# Designing a minibinder against a phage-related tail protein

A phenylalanine near the target's C-terminus is the only aromatic residue in a site otherwise built from aliphatic, amide and charged side chains. The target is a phage-related tail protein from Pseudomonadota, possibly just one domain of it, and the binder is an 86-residue helical miniprotein.

Target sequence: MTPTFSPAIPLDQPIARGEQTITDLKVRKPGAGELRGLKLTDVLQLDVTALATLLPRISSPTLTTADVNAMDPADLLAVGQEVQVFFLPKAQREADFPTA

Starting binder: MSYRERLRELLKFVLENADELVEAVGLEDKGELREAAEELLRKVSEDSKGAIAELLSKGFSIEFNKLLVYGNYFYRKYKERFFRRR

The two are predicted to dock like this:
């Protein structure tokens, strides 16, 4: 599979937009074009403006900027953390971590 | 389970494994990172809307963001491997 989507991210506050209610969200790894106009540091720091620009480009179902701006902050943090996973260095992703 | 409950579990995992996470990721200032995680855990337990809004408005340090991202990644990774154990 070429596109890699995150696991489904359940939303504590479903996003209502008229005819639809979105209860779960997936995000895919952004390409360089989808990062155009964005600072990667802002995305990694969960800047709300950066996420409101990026998430409409990579979310499934597709969100609008208004949808992102209206998200519950907890849900936005959860989705942003899934975006951050895409940018983990390969060596660190492959490290084993013993469970205590 | 709500995200607030998942965040509490993540923060507990991070605190229980802080030494290992800091070493695995190569983070600095473990004491400051532990204090930040403890403060967030307290805020989530008392007023999760305020704590999360504050975090988003102020931003996390790069080091704390790394701690949470890797903590979440490893927590999920091990939970998926052993989901039938409990």
């Amino acid at each position: 599979m070429t596109p890699t989507f995150s696991p489904a991210i359940p939303l504590d506050q479903p996003i209502a937009r008229g005819e639809q209610t979105i209860t779960d969200l997936k995000v895919r790894k952004p390409g360089a074009g989808e990062l155009r106009g964005l600072k990667l540091t802002d995305v990694l720091q969960l800047d709300v403006t950066a996420l409101a620009t990026l998430l409409p480009r990579i979310s499934s179902p597709t969100l609008t900027t208004a949808d992102v701006n209206a998200m519950d902050p907890a849900d936005l943090l959860a989705v942003g953390q899934e975006v951050q996973v895409f940018f983990l260095p390969k060596a660190q992703r492959e490290a084993d971590f013993p469970t205590a | 389970m709500s995200y607030r409950e998942r965040l509490r579990e993540l923060l507990k995992f991070v605190l229980e494994n802080a030494d290992e996470l800091v070493e695995a990721v190569g983070l600095e200032d473990k004491g400051e990172l532990r204090e930040a995680a403890e403060e967030l855990l307290r805020k989530v337990s008392e007023d999760s809307k305020g704590a999360i809004a504050e975090l988003l408005s102020k931003g996390f340090s790069i080091e704390f963001n790394k701690l949470l991202v890797y903590g979440n990644y490893f927590y999920r990774k091990y939970k998926e491997r052993f989901f039938r154990r409990r």

Every structure and outcome here comes from computation, with nothing measured at the bench. Each step makes one or two swaps in the running best, initially the starting binder, which has no reliably predicted position on the target.

## Step 1: L56A/F60I

The binder's Leu56 lies in helix 3 and its Phe60 in the following loop, neither with assignable contacts. Introduced into the binder, L56A/F60I gives a predicted affinity that is roughly conserved. Ala56 rests on target Leu77, while Ile60 finds no lasting partner. The smaller side chains bring no net benefit and are not kept.

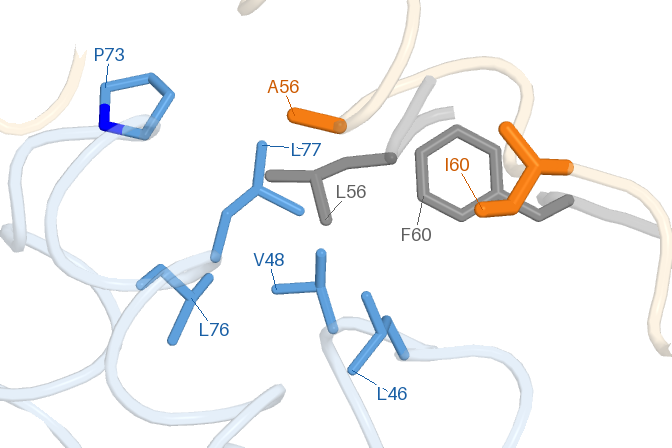
L56A/F60I near target Leu46, Val48, Pro73, Leu76 and Leu77, with old side chains gray, new ones orange and target residues blue. Throughout, dashed lines are the polar contacts of just the one model drawn; only those that persist from model to model count as bonds in the text.

## Step 2: V69I/R76V

Val69 and Arg76, in binder helix 4, likewise have no defined partners. In the V69I/R76V variant, predicted recognition of the target is poorer than in the running best. The binder still has no settled placement, so contacts cannot explain the decline, and the pair is dropped.

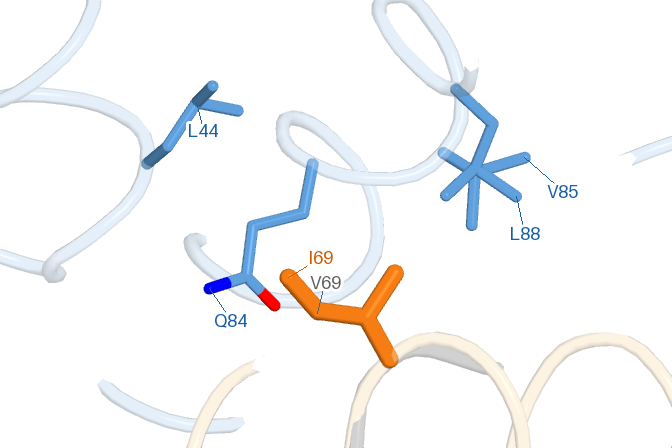
V69I beside target Leu44, Gln84, Val85 and Leu88.

## Step 3: L56G

The binder's Leu56, with no known partner, loses its side chain altogether. Flagging L56G: probably indistinguishable from the running best in modelled binding. Placement remains uncertain, so this says little about what the leucine could offer in a docked binder. Leu56 stays.

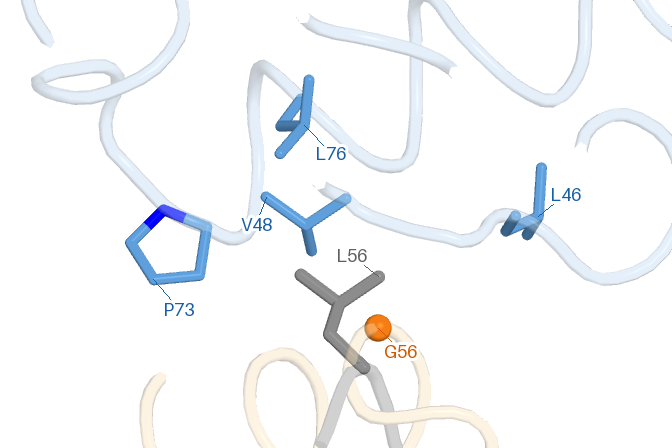
L56G near target Leu46, Val48, Pro73 and Leu76.

## Step 4: F74R

Phe74, in binder helix 4, also has no assignable contacts. Introduced into the binder, F74R improves the predicted affinity. The complex now takes a defined shape, with Arg74 lying against target Phe97. Arginine can stack on an aromatic ring, and its charge may also suit the neighboring target Asp96. F74R is carried forward.

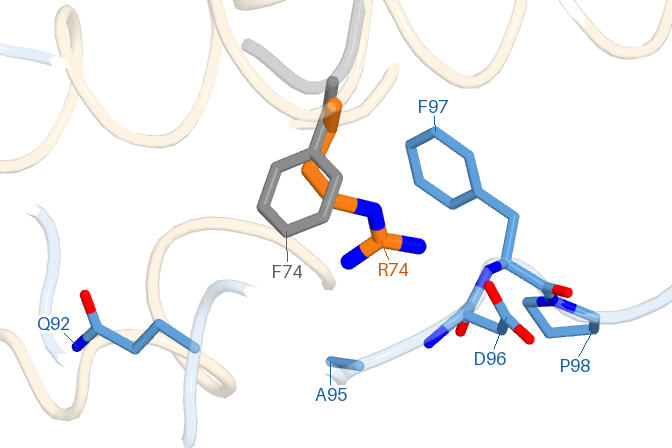
F74R with target Gln92, Ala95, Asp96, Phe97 and Pro98.

## Step 5: N72L

The binder's Asn72, in helix 4, only grazes target Gln81, Glu82 and Val85. In the N72L variant, computed recognition is improved over the running best. Leu72 settles against Gln81 and Val85, where a nonpolar side chain probably covers the valine better than an amide can.

Elsewhere, binder Tyr73 gains contact with target Val85 and binder Arg6 hydrogen-bonds to the backbone of target Pro10, while binder Asn65 loses its bond to the backbone of target Leu44. N72L is kept.

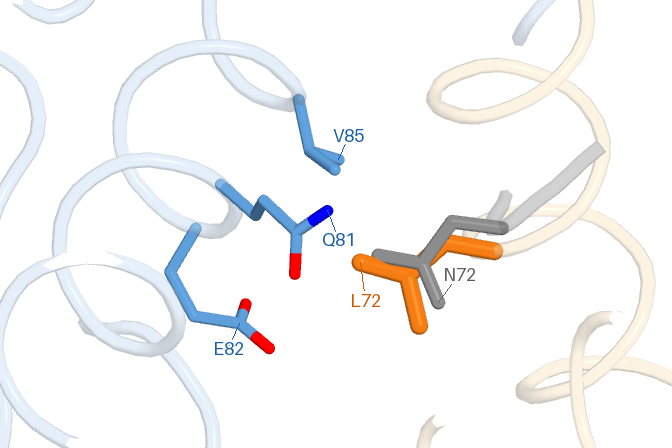
N72L against target Gln81, Glu82 and Val85.

## Step 6: A53Y

Ala53, in binder helix 3, makes no consistent contact with the target. Flagging A53Y: probably tighter than the running best, by prediction. Tyr53 reaches target Pro73. Aromatic rings pack well against proline, and the longer side chain plausibly spans a gap that alanine leaves open. A53Y joins the running best.

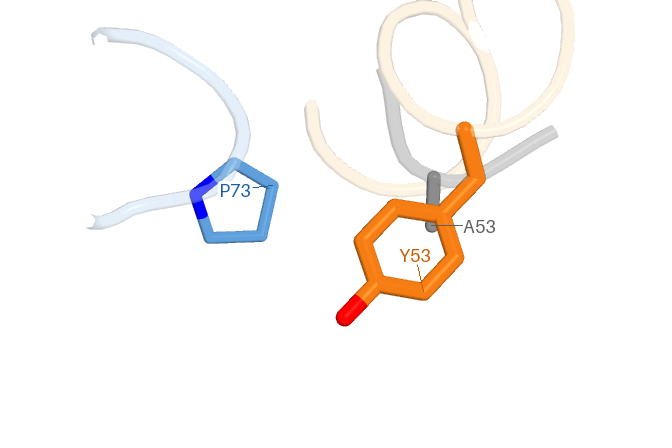
A53Y next to target Pro73.

## Step 7: Y73F

The binder's Tyr73, in helix 4, rests on target Val85, Leu88 and Arg93 and hydrogen-bonds to the Arg93 backbone. Introduced into the binder, Y73F leaves the predicted affinity about the same. Phe73 keeps the packing but loses the hydrogen bond, and binder Arg74 now bonds to that backbone. The hydroxyl seems dispensable, perhaps because its neighbor compensates. With nothing gained, Tyr73 stays.

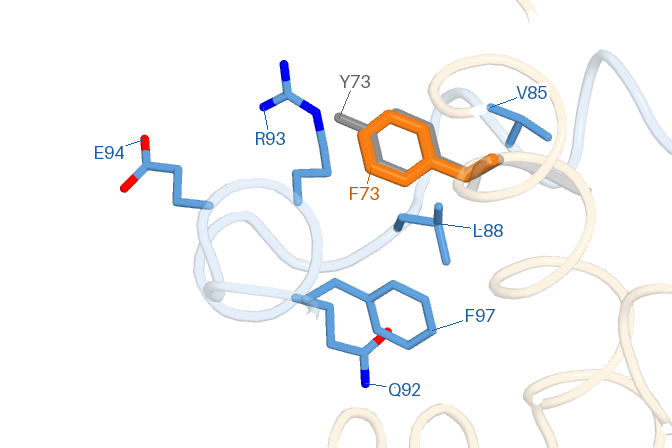
Y73F among target Val85, Leu88, Gln92, Arg93 and Phe97.

## Step 8: L55I/R76N

In binder helix 3, Leu55 touches target Leu77. The binder's Arg76 lies on target Pro7 and forms a salt bridge with target Glu82. In the L55I/R76N variant, modelled recognition is about equal to that of the running best. Ile55 still meets Leu77, and Asn76 keeps the Pro7 contact while hydrogen-bonding to Glu82. A neutral polar group apparently can stand in for the charge here. Neither swap is adopted.

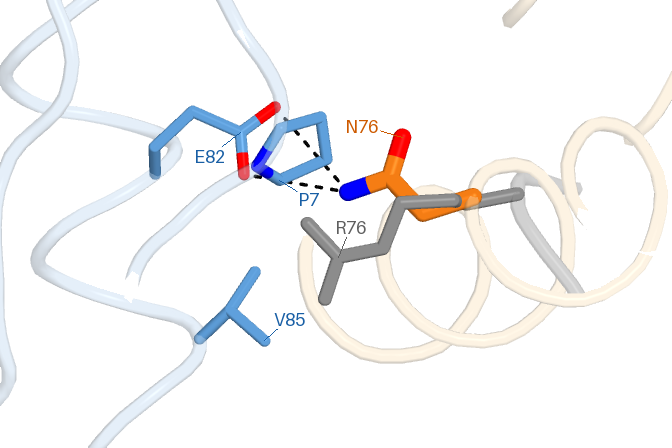
R76N with target Pro7, Glu82 and Val85.

## Step 9: R6S/R76H

Arg6, in binder helix 1, leans on target Pro10, and the binder's Arg76 engages target Pro7 and Glu82. Flagging R6S/R76H: probably far looser than the running best in the model. The binder no longer docks reliably, and the pair is rejected. Since position 76 tolerates asparagine, suspicion falls on losing Arg6, although histidine could also be a poor fit.

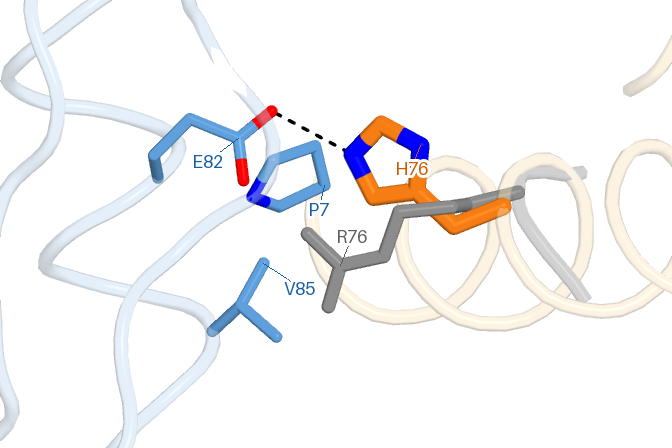
R76H near target Pro7, Glu82 and Val85.

## Step 10: R74P

The binder's Arg74 sits against target Phe97. Introduced into the binder, R74P severely compromises the predicted affinity, and the defined binding arrangement disappears. Proline removes the long, charged side chain and, lacking a backbone NH, probably disrupts helix 4 as well. Arg74 stays.

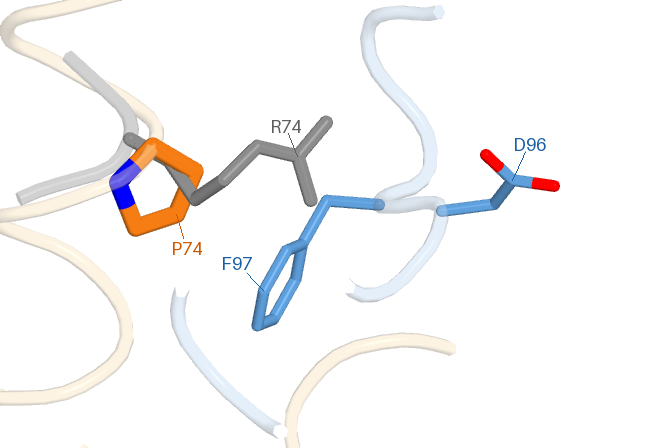
R74P beside target Asp96 and Phe97.

## Step 11: R6W/V69M

Binder Arg6 contacts target Pro10, while binder Val69 nestles against target Gln84, Val85 and Leu88. In the R6W/V69M variant, predicted recognition is much poorer than in the running best. No dependable placement remains. Methionine may crowd a close-fitting spot, or tryptophan may be unable to replace the flexible arginine, and this step cannot separate the two. Both are discarded.

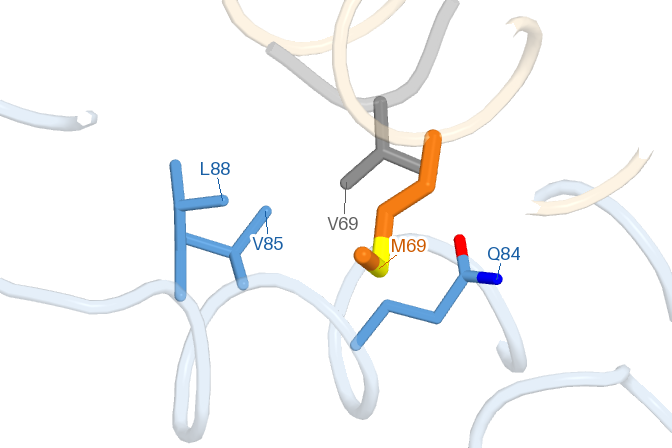
V69M facing target Gln84, Val85 and Leu88.

## Step 12: A24L

Ala24, late in binder helix 1, just brushes target Gln92. Flagging A24L: probably looser in modelled binding than the running best. Leu24 makes only a glancing contact with target Asp96. A greasy side chain likely has little to gain on this polar stretch, and the swap is dropped.

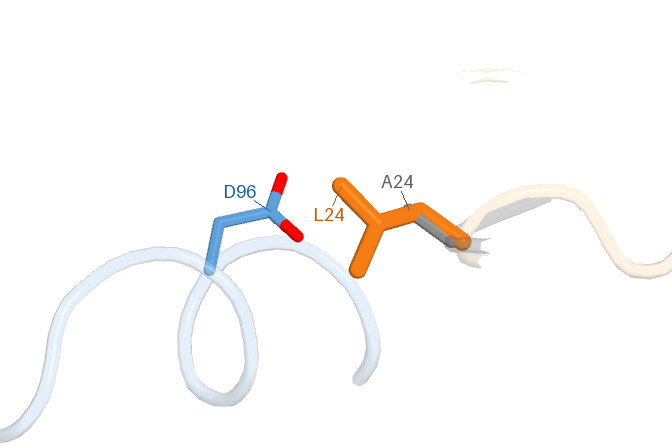
A24L near target Asp96.

## Step 13: M1S/A24R

The binder's N-terminal Met1 skims target Pro10, and its Ala24 skims target Gln92. Introduced into the binder, M1S/A24R gives a computed affinity that is improved. Ser1 remains marginal at Pro10, Arg24 lies against target Ala95, and binder Lys58 gains a hydrogen bond to target Gln45. Arginine may suit the acidic surroundings better than leucine does, but neither swap is tested alone. Both are carried forward.

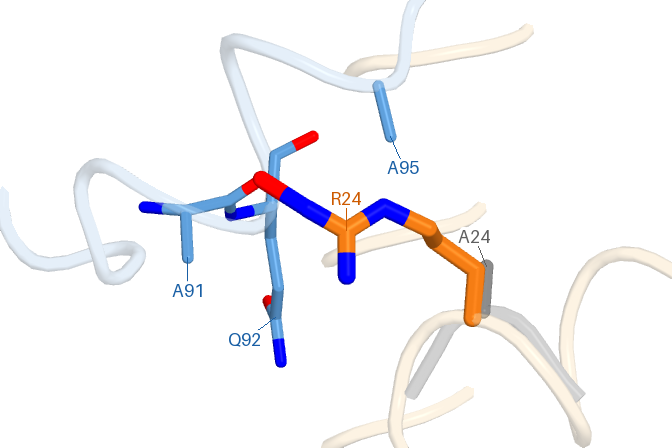
A24R with target Ala91, Gln92 and Ala95.

## Step 14: R6S/N65Q

Binder Arg6 rests on target Pro10, and Asn65, in binder helix 4, hydrogen-bonds to target Gln84. In the R6S/N65Q variant, predicted recognition is far poorer than in the running best. Ser6 has no stable contact, whereas Gln65 keeps the Gln84 bond and also touches target Gln45.

Binder Lys58 trades its bond to Gln45 for a salt bridge with target Asp42, and binder Ile62 gains contact with Gln45. Binder Tyr3 loses its backbone hydrogen bond to target Asp12, and binder Tyr73 leaves target Val85. The pair is rejected. Every variant lacking Arg6 fares badly, which suggests that it anchors helix 1, though each also carries a second swap.

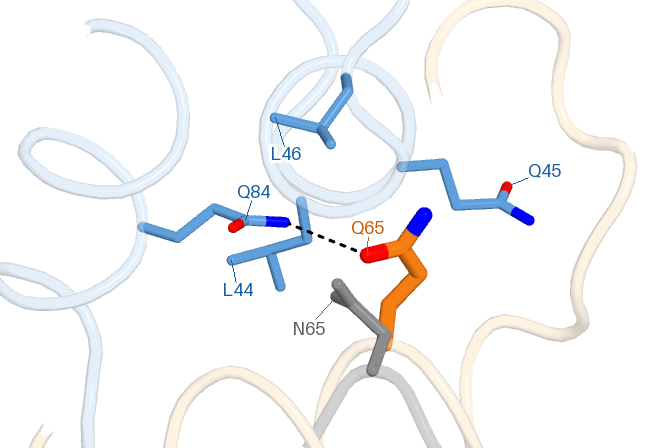
N65Q among target Leu44, Gln45, Leu46 and Gln84.

## Step 15: I52Y/V69A

Ile52, in binder helix 3, covers target Pro73, Ala74 and Leu77, and binder Val69 meets target Gln84, Val85 and Leu88. Flagging I52Y/V69A: probably tighter than the running best, according to the prediction. Tyr52 keeps the same partners, while Ala69 retains Gln84 and Val85 but gives up Leu88.

Binder Leu56 now reaches target Val48 and Leu76, and the backbone of binder Val25 hydrogen-bonds to target Gln92, although binder Lys58 loses its bond to target Gln45. A broader ring at 52 and less bulk at 69 may let the helices seat more closely. The credit belongs to the pair, and both are kept.

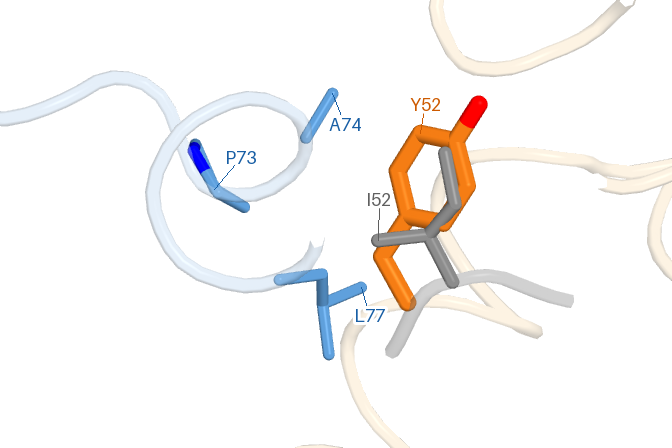
I52Y over target Pro73, Ala74 and Leu77.

## Step 16: E46R

Glu46, in binder helix 2, has no persistent target contact. Introduced into the binder, E46R gives a predicted affinity that is essentially conserved. Arg46 finds no partner either, and the bond between the binder's Val25 backbone and target Gln92 is lost. The charge reversal is probably too far from the target to matter much, and it is not kept.

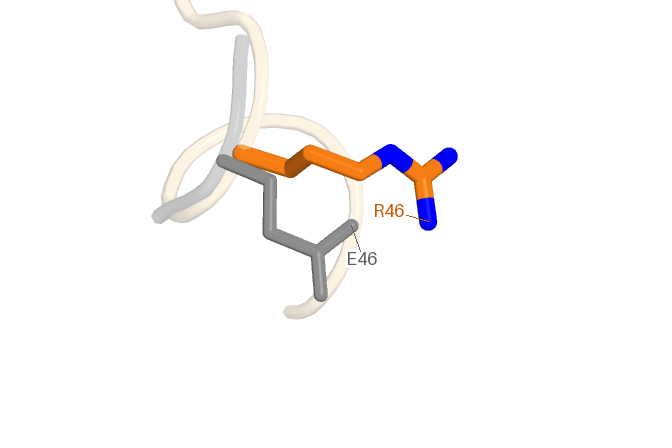
E46R, with no target residue close enough to be drawn.

## Step 17: S2G/G50A

Ser2, just before binder helix 1, lightly touches target Asp12, while Gly50, in binder helix 3, has no regular partner. In the S2G/G50A variant, computed recognition is much poorer than in the running best. Gly2 still grazes Asp12 and Ala50 stays out of contact. However, binder Lys58 parts from target Asp42 and Gln45, and binder Val25 loses its backbone bond to target Gln92. Contacts at the swapped positions do not account for this, so an indirect effect on the binder's shape is possible. The pair is dropped.

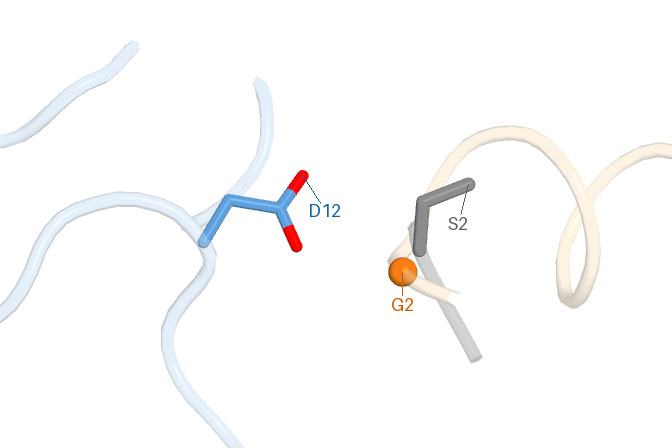
S2G next to target Asp12.

## Step 18: Y3F/G50A

Tyr3, in binder helix 1, lies across target Ala74, Leu77, Ala78 and Gln81, hydrogen-bonding to Gln81 and, through its backbone, to target Asp12. Binder Gly50 has no regular partner. Flagging Y3F/G50A: probably much looser than the running best in predicted binding. Phe3 keeps everything except the Gln81 hydrogen bond, and Ala50 again makes no steady contact.

Helix 3 contacts rearrange: binder Tyr52 and Leu55 leave target Leu77, and binder Leu56 loses target Val48 while gaining Ala74. Binder Tyr53 bonds to target Asp72, and binder Phe60 meets Leu77. G50A is common to this setback and the previous one, hinting that a methyl group there disturbs the helix, though the missing hydroxyl may also count. Neither swap is kept.

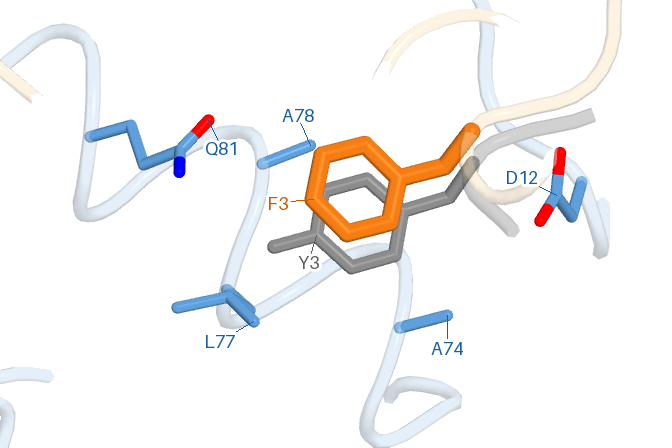
Y3F with target Asp12, Ala74, Leu77, Ala78 and Gln81.

## Step 19: L56F

The binder's Leu56 fits among target Val48, Pro73, Leu76 and Leu77. Introduced into the binder, L56F compromises the predicted affinity. Phe56 keeps those partners and adds target Leu46, but binder Lys58 loses its salt bridge with target Asp42 and its contacts with target Gln45 and Asp47. The ring may be too bulky, pushing the adjoining loop away. Leu56 stays.

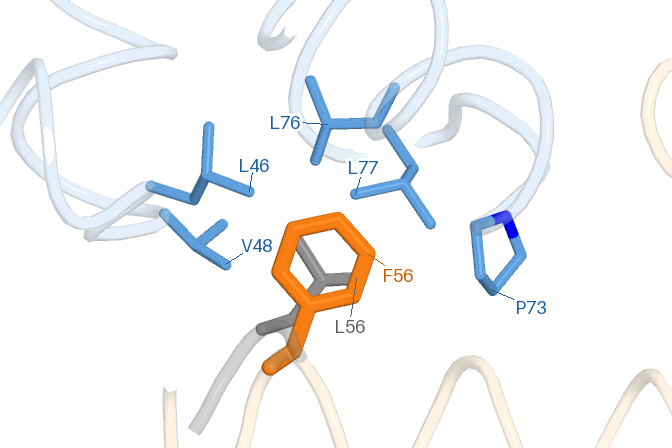
L56F among target Leu46, Val48, Pro73, Leu76 and Leu77.

## The overall best design

The best design is the one from step 15, carrying M1S/A24R/I52Y/A53Y/V69A/N72L/F74R. It is predicted to bind far better than the starting binder, with a confidently modelled interface.

Final binder: SSYRERLRELLKFVLENADELVERVGLEDKGELREAAEELLRKVSEDSKGAYYELLSKGFSIEFNKLLAYGLYRYRKYKERFFRRR

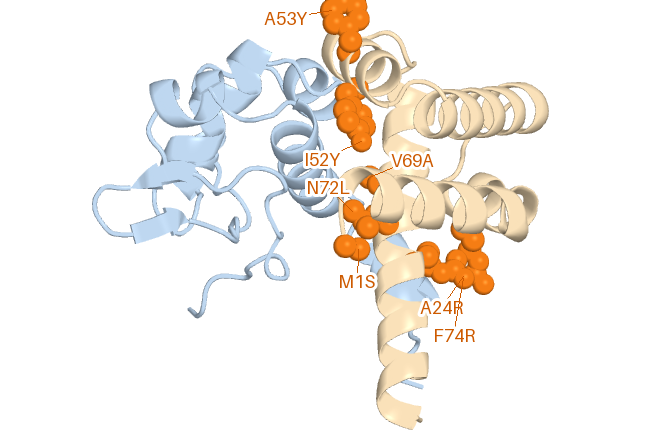
The final complex, with the target pale blue, the binder pale orange and side chains that differ from the start shown as orange spheres.

## What this target wants from a binder

The predictions favor nonpolar cover on two target patches. Around Val48, Pro73, Leu76 and Leu77, the binder supplies Tyr52, Leu55 and Leu56, with Tyr3 reaching from Leu77 to Gln81. Tyrosine at binder position 53 also helps when introduced, although it has no steady contact in the final model. Around target Val85 and Leu88, the favored binder residues are a leucine at 72, an aromatic ring at 73 and perhaps a small side chain at 69, alongside Tyr70.

At the edges, the models favor long, basic side chains. In the final complex, binder Arg24 and Arg74 pair with target Asp96, and binder Lys77 lies on target Phe97. Binder Lys58 pairs with target Asp42, and binder Arg76 with target Glu82, where asparagine also appears to serve. Binder Arg6 covers target Pro10, binder Asn65 bonds to target Gln84, and binder Ile62 rests on target Thr41, Leu44 and Gln45.

In the binder, the predictions argue against proline at 74, leucine at 24 and phenylalanine at 56. Less certainly, because these swaps only appear in pairs, they discourage replacing Arg6 or Gly50, enlarging residue 69 and removing the hydroxyl of Tyr3.